# Tuning a nanobody against a Fusobacterium DUF2577 protein

The surface this nanobody covers is made mostly of beta strands, with a little adjoining loop, and it mixes hydrophobic side chains with charged and polar ones. It belongs to a DUF2577 domain-containing protein from Fusobacterium, and the sequence shown may be just one domain of that protein.

Target sequence: MKLKQLLMDEGKNIVSMIIESKEMTYSSSNISKIDLIPVGVGNYTLVLNEVVFDFTDEEVEKDGNLKNGVYYFDLGKAKIEVVLR

Starting nanobody: QVQLVESGGGSVQAGGSLRLSCAASGQTDSILTMGWFRQAPGKEREGVAALRVYLGSTYYADSVKGRFTVSLDNAKNTVYLQMNSLKPEDTALYYCAANSRHATKPLDVSSYNYWGQGTQVTVSA

Predicted complex (target, then binder):
């Protein structure tokens, strides 16, 4: 499943998420808001609770791995792990 | 839930090596992060090394970087701590820890909800 599809189609089912890069790590097990919003050509903004993250088309089109109900993605600049209910 | 059992502790002279093991059992599919902690007498428990099970990211305390290596054997649900170039300052009771919720700081004690009983490591000068 692509990251874009997971966030847009399964957003309500996400119970926990971590975004990890060289500069920062953000995690939450209490998801109150999750939206992936196209912004201009070739870019997306992910709104996750009170924090925003910018991604390119190439990044959100990456396929993830699935094991034991956990999706995980390597986007290059960041790694993402998503637990579904 | 999740049970953690450490092994591999013992006594060694400075400069030596030990490999600690931590076997996880129970609802191991729920584990997201595994870590190693240590506590010397009269000191607070401190993070040593950690590994995110799915992402593969590893973390080390500055005091052990380059000497210790954390690794995971998924087939056995076992995390290892390879400890090389041991120093007397490494003497402590070593604990395995795991969590089933995402946590930002994998070397913080507060990030973990499952703990083993500990295995003693003693390094003689």
């Amino acid at each position: 499943m692509k990251l874009k599809q997971l966030l847009m189609d399964e957003g309500k089912n996400i119970v926990s998420m971590i975004i990890e890069s060289k500069e920062m790590t953000y995690s939450s097990s209490n998801i109150s808001k999750i939206d992936l919003i196209p912004v201009g050509v070739g870019n997306y903004t992910l709104v996750l609770n009170e924090v925003v993250f910018d991604f390119t088309d190439e990044e959100v089109e990456k396929d993830g791995n699935l094991k034991n109900g956990v999706y995980y993605f390597d986007l290059g600049k960041a790694k993402i792990e998503v637990v579904l209910r | 839930q999740v049970q953690l059992v450490e092994s591999g502790g013992g006594s060694v002279q400075a400069g030596g090596s030990l490999r600690l093991s931590c076997a996880a059992s129970g609802q191991t599919d729920s584990i997201l992060t595994m870590g190693w902690f240590r506590q010397a007498p009269g000191k607070e428990r401190e993070g040593v090394a950690a590994l995110r099970v799915y992402l593969g990211s590893t973390y080390y305390a500055d005091s052990v970087k380059g000497r210790f290596t954390v690794s995971l054997d998924n087939a056995k649900n076992t995390v290892y701590l390879q400890m090389n170039s041991l120093k007397p300052e490494d003497t402590a009771l070593y604990y395995c820890a795991a969590n089933s919720r995402h946590a930002t700081k994998p070397l913080d004690v507060s990030s973990y909800n499952y703990w083993g009983q500990g295995t003693q490591v003693t390094v003689s000068a």

Every structure and outcome here is computed, and none has been measured. Each mutant is built from the best design so far and compared with it. Substitutions are always in the nanobody, whose binding loops are CDR1, CDR2 and CDR3. Residues are numbered sequentially along each chain, without an antibody numbering scheme.

## 1. H102->K/A103->Y

What does H102->K/A103->Y do in CDR3? H102 lies against target S16, M17, I18 and E81, hydrogen bonding to S16, E81 and the M17 backbone, while A103 grazes target I18 and S27.

Predicted affinity is far lower. The mutant has no dependable binding pose, so its contacts are unknown. Longer or bulkier side chains may crowd the strands here.

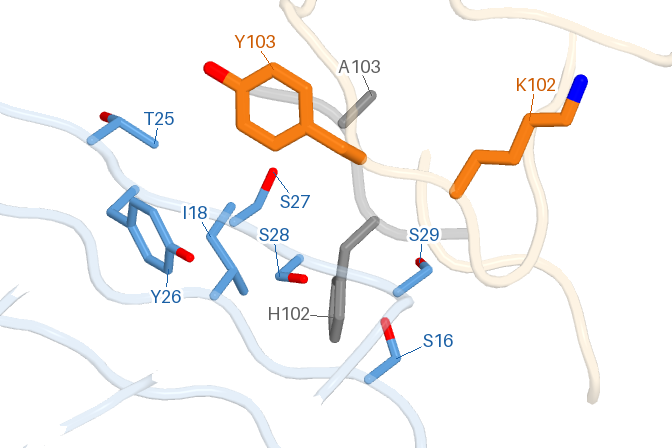
H102->K/A103->Y laid onto the earlier pose near target S16, I18 and S27, with old side chains gray, new ones orange and target residues blue. The close-ups each come from a single predicted structure, whose polar contacts are dashed; some don't hold up in repeat predictions, and the text doesn't count them.

## 2. D29->S/R101->V

How does D29->S/R101->V fare? In CDR1, D29 rests against target N68 and hydrogen bonds to it. In CDR3, R101 only brushes target S29.

This mutant has higher predicted affinity, and both substitutions carry forward. The nanobody's S29 still meets N68, without the hydrogen bond, and V101 remains marginal. These contacts do not explain the gain, though shedding charges at the rim may lower the cost of displacing water.

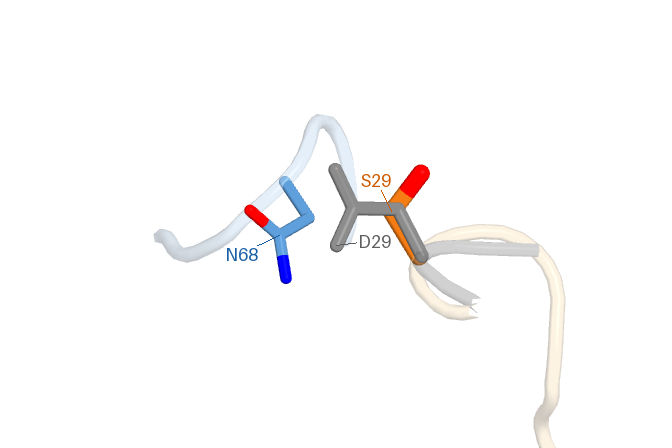
D29->S beside target N68.

## 3. S29->F/Y54->E

What follows from S29->F/Y54->E? The nanobody's S29 touches target N68. In CDR2, Y54 nestles against target K67, V70, Y72 and E81 and hydrogen bonds to N68.

The result is much lower predicted affinity, with no reliable placement on the target. Glutamate would trade a broad ring for a negative charge near E81, a plausible cause, although F29 may contribute.

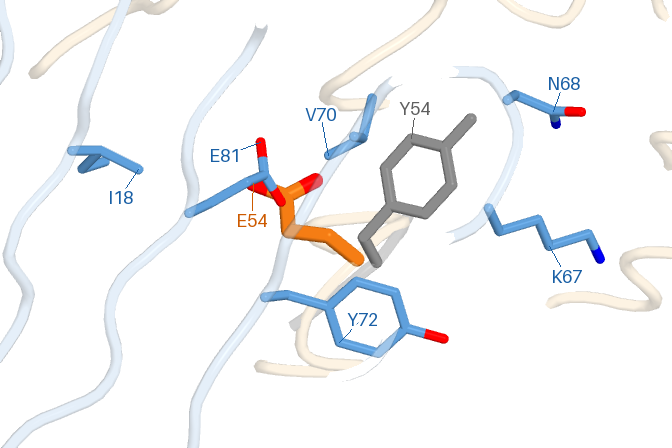
Y54->E overlaid on the earlier pose among target K67, N68, V70, Y72 and E81.

## 4. L32->Y/R52->G

How does the interface respond to L32->Y/R52->G? L32 in CDR1 contacts target V83, and R52 in CDR2 lies on target I18 while forming a salt bridge with E20.

Predicted affinity falls steeply, and the complex cannot be modelled with confidence. Glycine can supply neither the salt bridge nor the packing, and tyrosine may be too large at position 32.

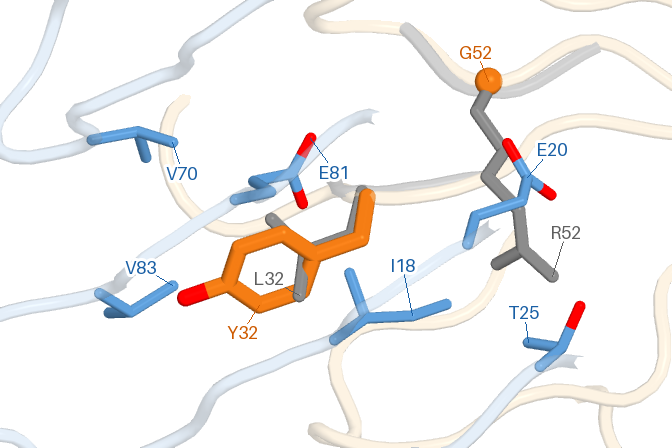
L32->Y/R52->G laid onto the earlier pose, with target I18, E20, V70 and V83.

## 5. Y54->H/S57->N

What happens to CDR2 with Y54->H/S57->N? Y54 occupies the patch around target V70 and Y72, and S57 hydrogen bonds to target E20.

The pair gives far lower predicted affinity and an uncertain pose. Histidine's smaller, more polar ring may cover the patch poorly, or asparagine may fit badly beside E20.

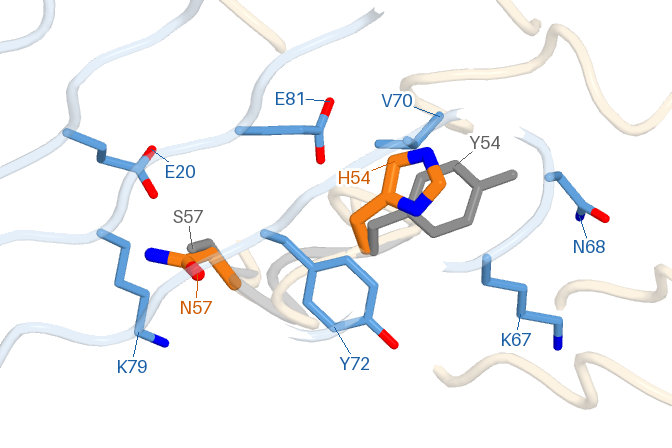
Y54->H/S57->N on the earlier pose, near target E20, K67, V70 and Y72.

## 6. H102->N/A103->P

Where does H102->N/A103->P lead? H102 contacts target S16, M17, I18 and E81 through packing and hydrogen bonds, while A103 hardly reaches target I18 and S27.

Predicted affinity is higher, and both substitutions are kept. N102 rests on I18 and hydrogen bonds to E81 and, through its own backbone, to S27. P103 makes no lasting contact. Elsewhere, the nanobody's L55 gains a backbone hydrogen bond to target K79, while its T104 loses packing on target T25 and its earlier hydrogen bonds to S27. Proline may stiffen the loop in a shape that suits asparagine, but neither substitution is tested alone.

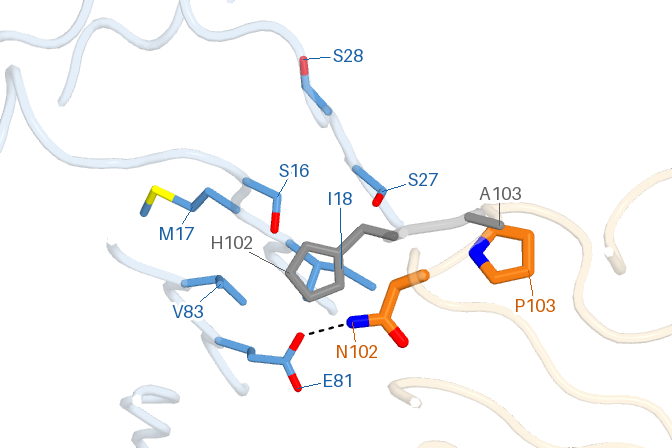
H102->N/A103->P with target S16, I18, S27 and E81.

## 7. L55->E/V101->H

What is the effect of L55->E/V101->H? In CDR2, L55 sits against target I18, K79 and E81, with its backbone bonded to K79. V101 skims target S29.

Predicted affinity drops sharply, and no trustworthy pose emerges. Although K79 offers a positive partner, glutamate would also lie near E81 and hydrophobic I18, probably a poor setting for it. The histidine's share is unknown.

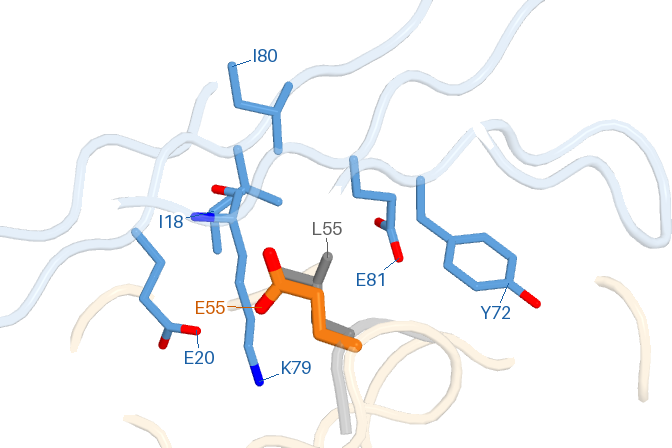
L55->E overlaid on the earlier pose beside target I18, K79 and E81.

## 8. L55->F/N102->A

How does L55->F/N102->A compare? Both old residues touch target I18 and E81. L55 also reaches target K79, and N102 hydrogen bonds to target S27.

It comes out far lower in predicted affinity, with its placement unresolved. Alanine cannot make the side-chain hydrogen bond to E81, and a rigid phenyl ring may not fit where branched leucine does.

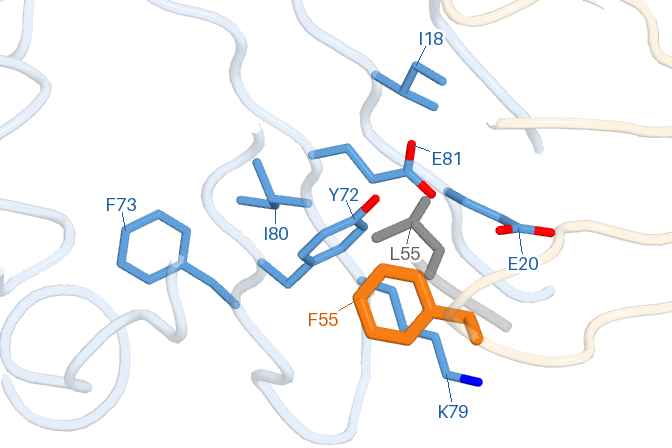
L55->F with target I18, Y72, K79 and E81.

## 9. Y54->E/V101->I

What comes of Y54->E/V101->I? Y54 lies against target K67, V70 and Y72 and bonds to N68, while V101 has only a glancing contact with target S29.

Predicted affinity is much lower, and the pose is unreliable. Isoleucine is a mild change, and mutant 3 shares Y54->E, so suspicion falls on replacing the ring with an acid.

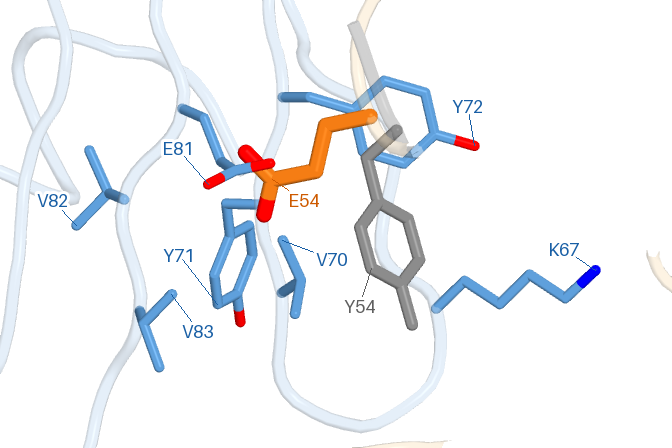
Y54->E laid onto the earlier pose near target K67, V70, Y72 and E81.

## 10. L55->G/S57->K

What does L55->G/S57->K change? L55 spans target I18, K79 and E81, and S57 hydrogen bonds to target E20.

A large loss of predicted affinity follows, leaving no clear binding arrangement. Glycine removes the packing side chain and may loosen CDR2. Lysine could in principle pair with E20, but may be too long for serine's place.

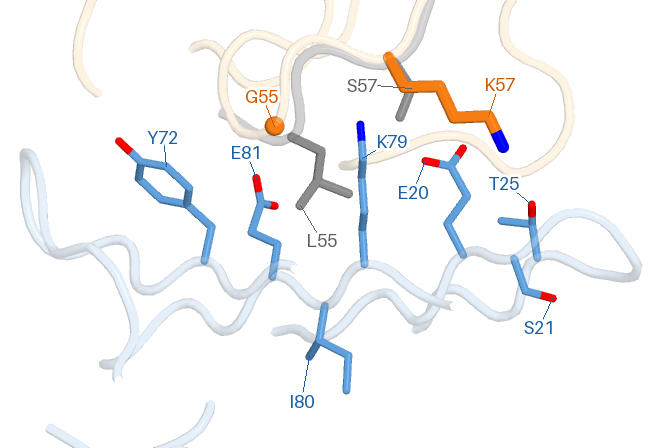
L55->G/S57->K on the earlier pose, with target E20, K79 and E81.

## 11. T33->V/Y59->K

How does the design take T33->V/Y59->K? T33 in CDR1 has no persistent contact with the target, and Y59 in CDR2 hydrogen bonds to target E20.

Predicted affinity rises, making this the best design so far. Neither new side chain holds a contact with the target, though V101 now settles against target S29. The contacts offer little explanation. Lysine may attract E20 from a distance, or valine may improve the nanobody's internal packing.

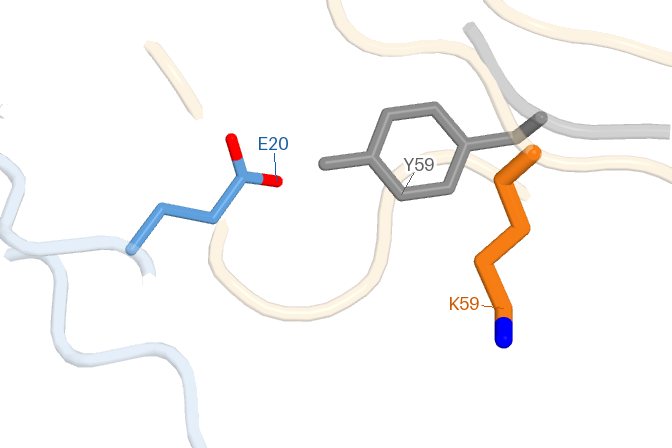
Y59->K near target E20.

## 12. K59->Y/T104->L

What results from K59->Y/T104->L? K59 makes no regular contact, while T104 in CDR3 now hydrogen bonds to the backbone of target S27.

This mutant's predicted affinity is far lower. Y59 regains its bond to target E20, and L104 leans on target T25 without bonding to S27. The nanobody's L32 picks up target V83, and target Y72 contacts L55 instead of Y54. The lost threonine bond or the shift in CDR2 may outweigh the added contacts, and losing lysine's charge could also matter.

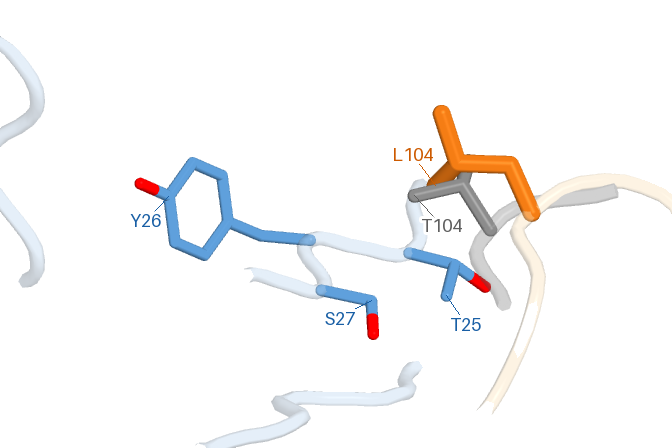
T104->L beside target T25, Y26 and S27.

## 13. Y54->Q/N102->D

How does Y54->Q/N102->D turn out? Y54 covers target K67, V70 and Y72, and N102 touches target I18 while bonding to S27 and E81.

Predicted affinity is lower by a wide margin, with no convincing pose. Glutamine lacks tyrosine's flat aromatic face, and aspartate would put a negative charge where asparagine can donate a hydrogen bond to E81. Either could be responsible.

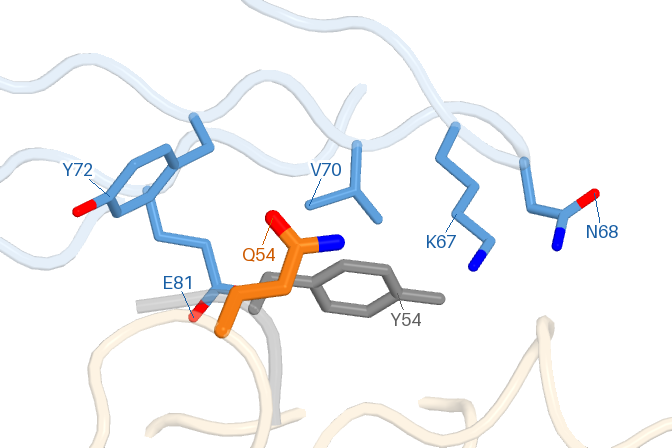
Y54->Q among target K67, N68, V70 and Y72.

## 14. L55->F/S57->A

What does L55->F/S57->A do in CDR2? L55 rests on target I18, K79 and E81, and S57 bonds to target E20.

Much lower predicted affinity results, and the new contacts cannot be trusted. Together with mutant 8, this suggests phenylalanine fits poorly, but each time the accompanying alanine also removes a hydrogen-bonding group.

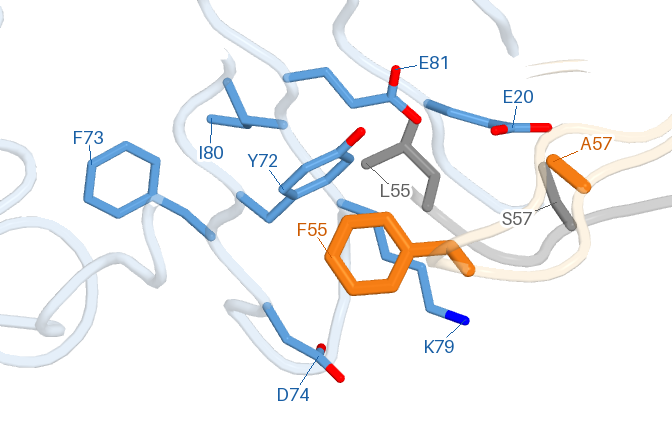
L55->F/S57->A with target E20, Y72, K79 and E81.

## 15. L32->K/Y54->H

What happens with L32->K/Y54->H? L32 now contacts target V70 and E81. Y54 shares V70 and also meets target K67, N68 and Y72.

Predicted affinity ends up far lower, without a settled pose. Both substitutions add polarity around V70, which probably prefers hydrophobic cover, whatever attraction lysine might have for E81.

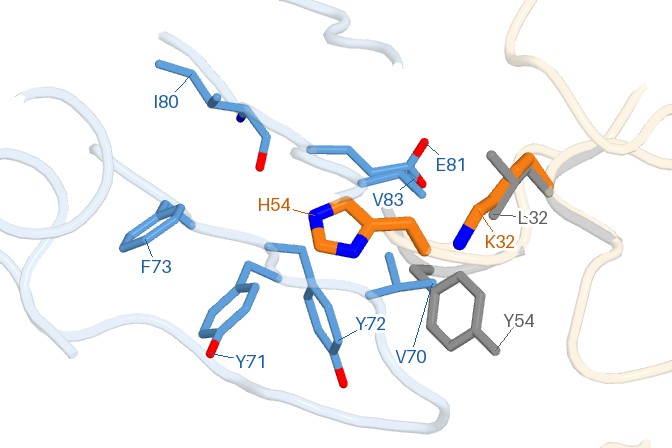
L32->K/Y54->H overlaid on the earlier pose near target V70, Y72, E81 and V83.

## 16. L32->Y/Y54->R

How does L32->Y/Y54->R perform? L32 lies on target V70 and E81, while Y54 covers target K67, V70 and Y72 and bonds to N68.

The mutant is much lower in predicted affinity, and its position is uncertain. Arginine may be repelled by K67, and tyrosine at 32, also present in mutant 4, may crowd the site.

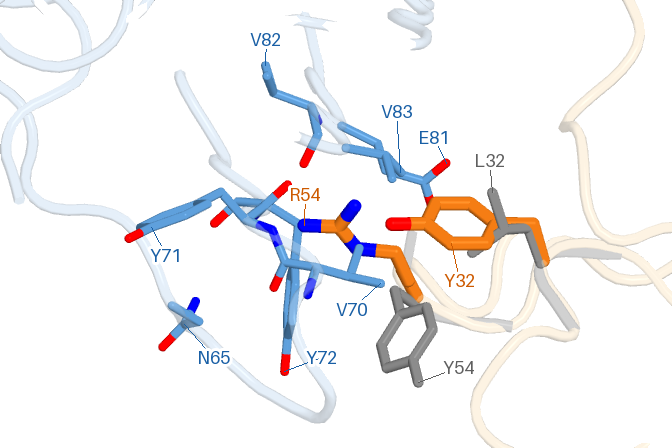
L32->Y/Y54->R laid onto the earlier pose, with target V70, Y72, E81 and V83.

## 17. L32->D/T104->N

Where does L32->D/T104->N leave the design? L32 touches target V70 and E81, and T104 bonds to the backbone of target S27.

Predicted affinity is far lower, and no dependable complex is found. Aspartate seems ill suited to a site between a valine and a glutamate, and asparagine may miss threonine's bonding geometry.

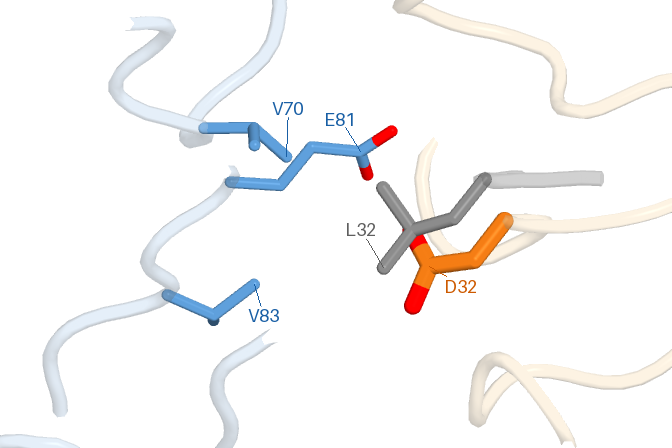
L32->D beside target V70, E81 and V83.

## The resulting design and what the target favors

The best design overall is mutant 11, carrying D29->S/T33->V/Y59->K/R101->V/H102->N/A103->P. Its predicted affinity is far higher than that of the starting nanobody, and its interface is modelled with confidence.

Final sequence: QVQLVESGGGSVQAGGSLRLSCAASGQTSSILVMGWFRQAPGKEREGVAALRVYLGSTKYADSVKGRFTVSLDNAKNTVYLQMNSLKPEDTALYYCAANSVNPTKPLDVSSYNYWGQGTQVTVSA

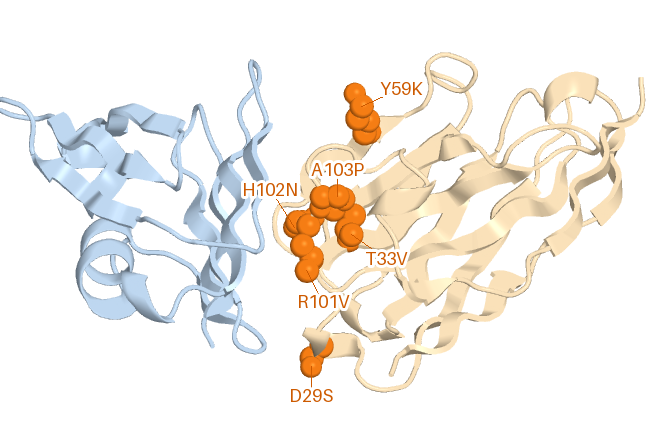
The whole final complex, with the target pale blue, the nanobody pale orange and side chains that differ from the start as orange spheres.

Because substitutions come in pairs, preferences at single positions are inferences. The predictions favor an interface centered on CDR2: tyrosine at 54 over target K67, V70 and Y72, and leucine at 55 against target I18, K79 and E81. They also favor keeping arginine at 52 and a small hydroxyl at 57 as partners for target E20, with leucine at 32 covering target V70.

In CDR3, they favor a neutral hydrogen bond donor at 102 facing target E81, as asparagine followed by proline, and threonine at 104 for the target's S27 backbone. Nanobody positions 29, 33, 59, 101 and 103, which end up with light contact or none, leave room for change.

The predictions argue against placing acids near target E81, swapping Y54 for a smaller polar or a charged residue, enlarging L32 or L55 into aromatic rings or giving them a charge, and trimming the contacting side chains to glycine or alanine.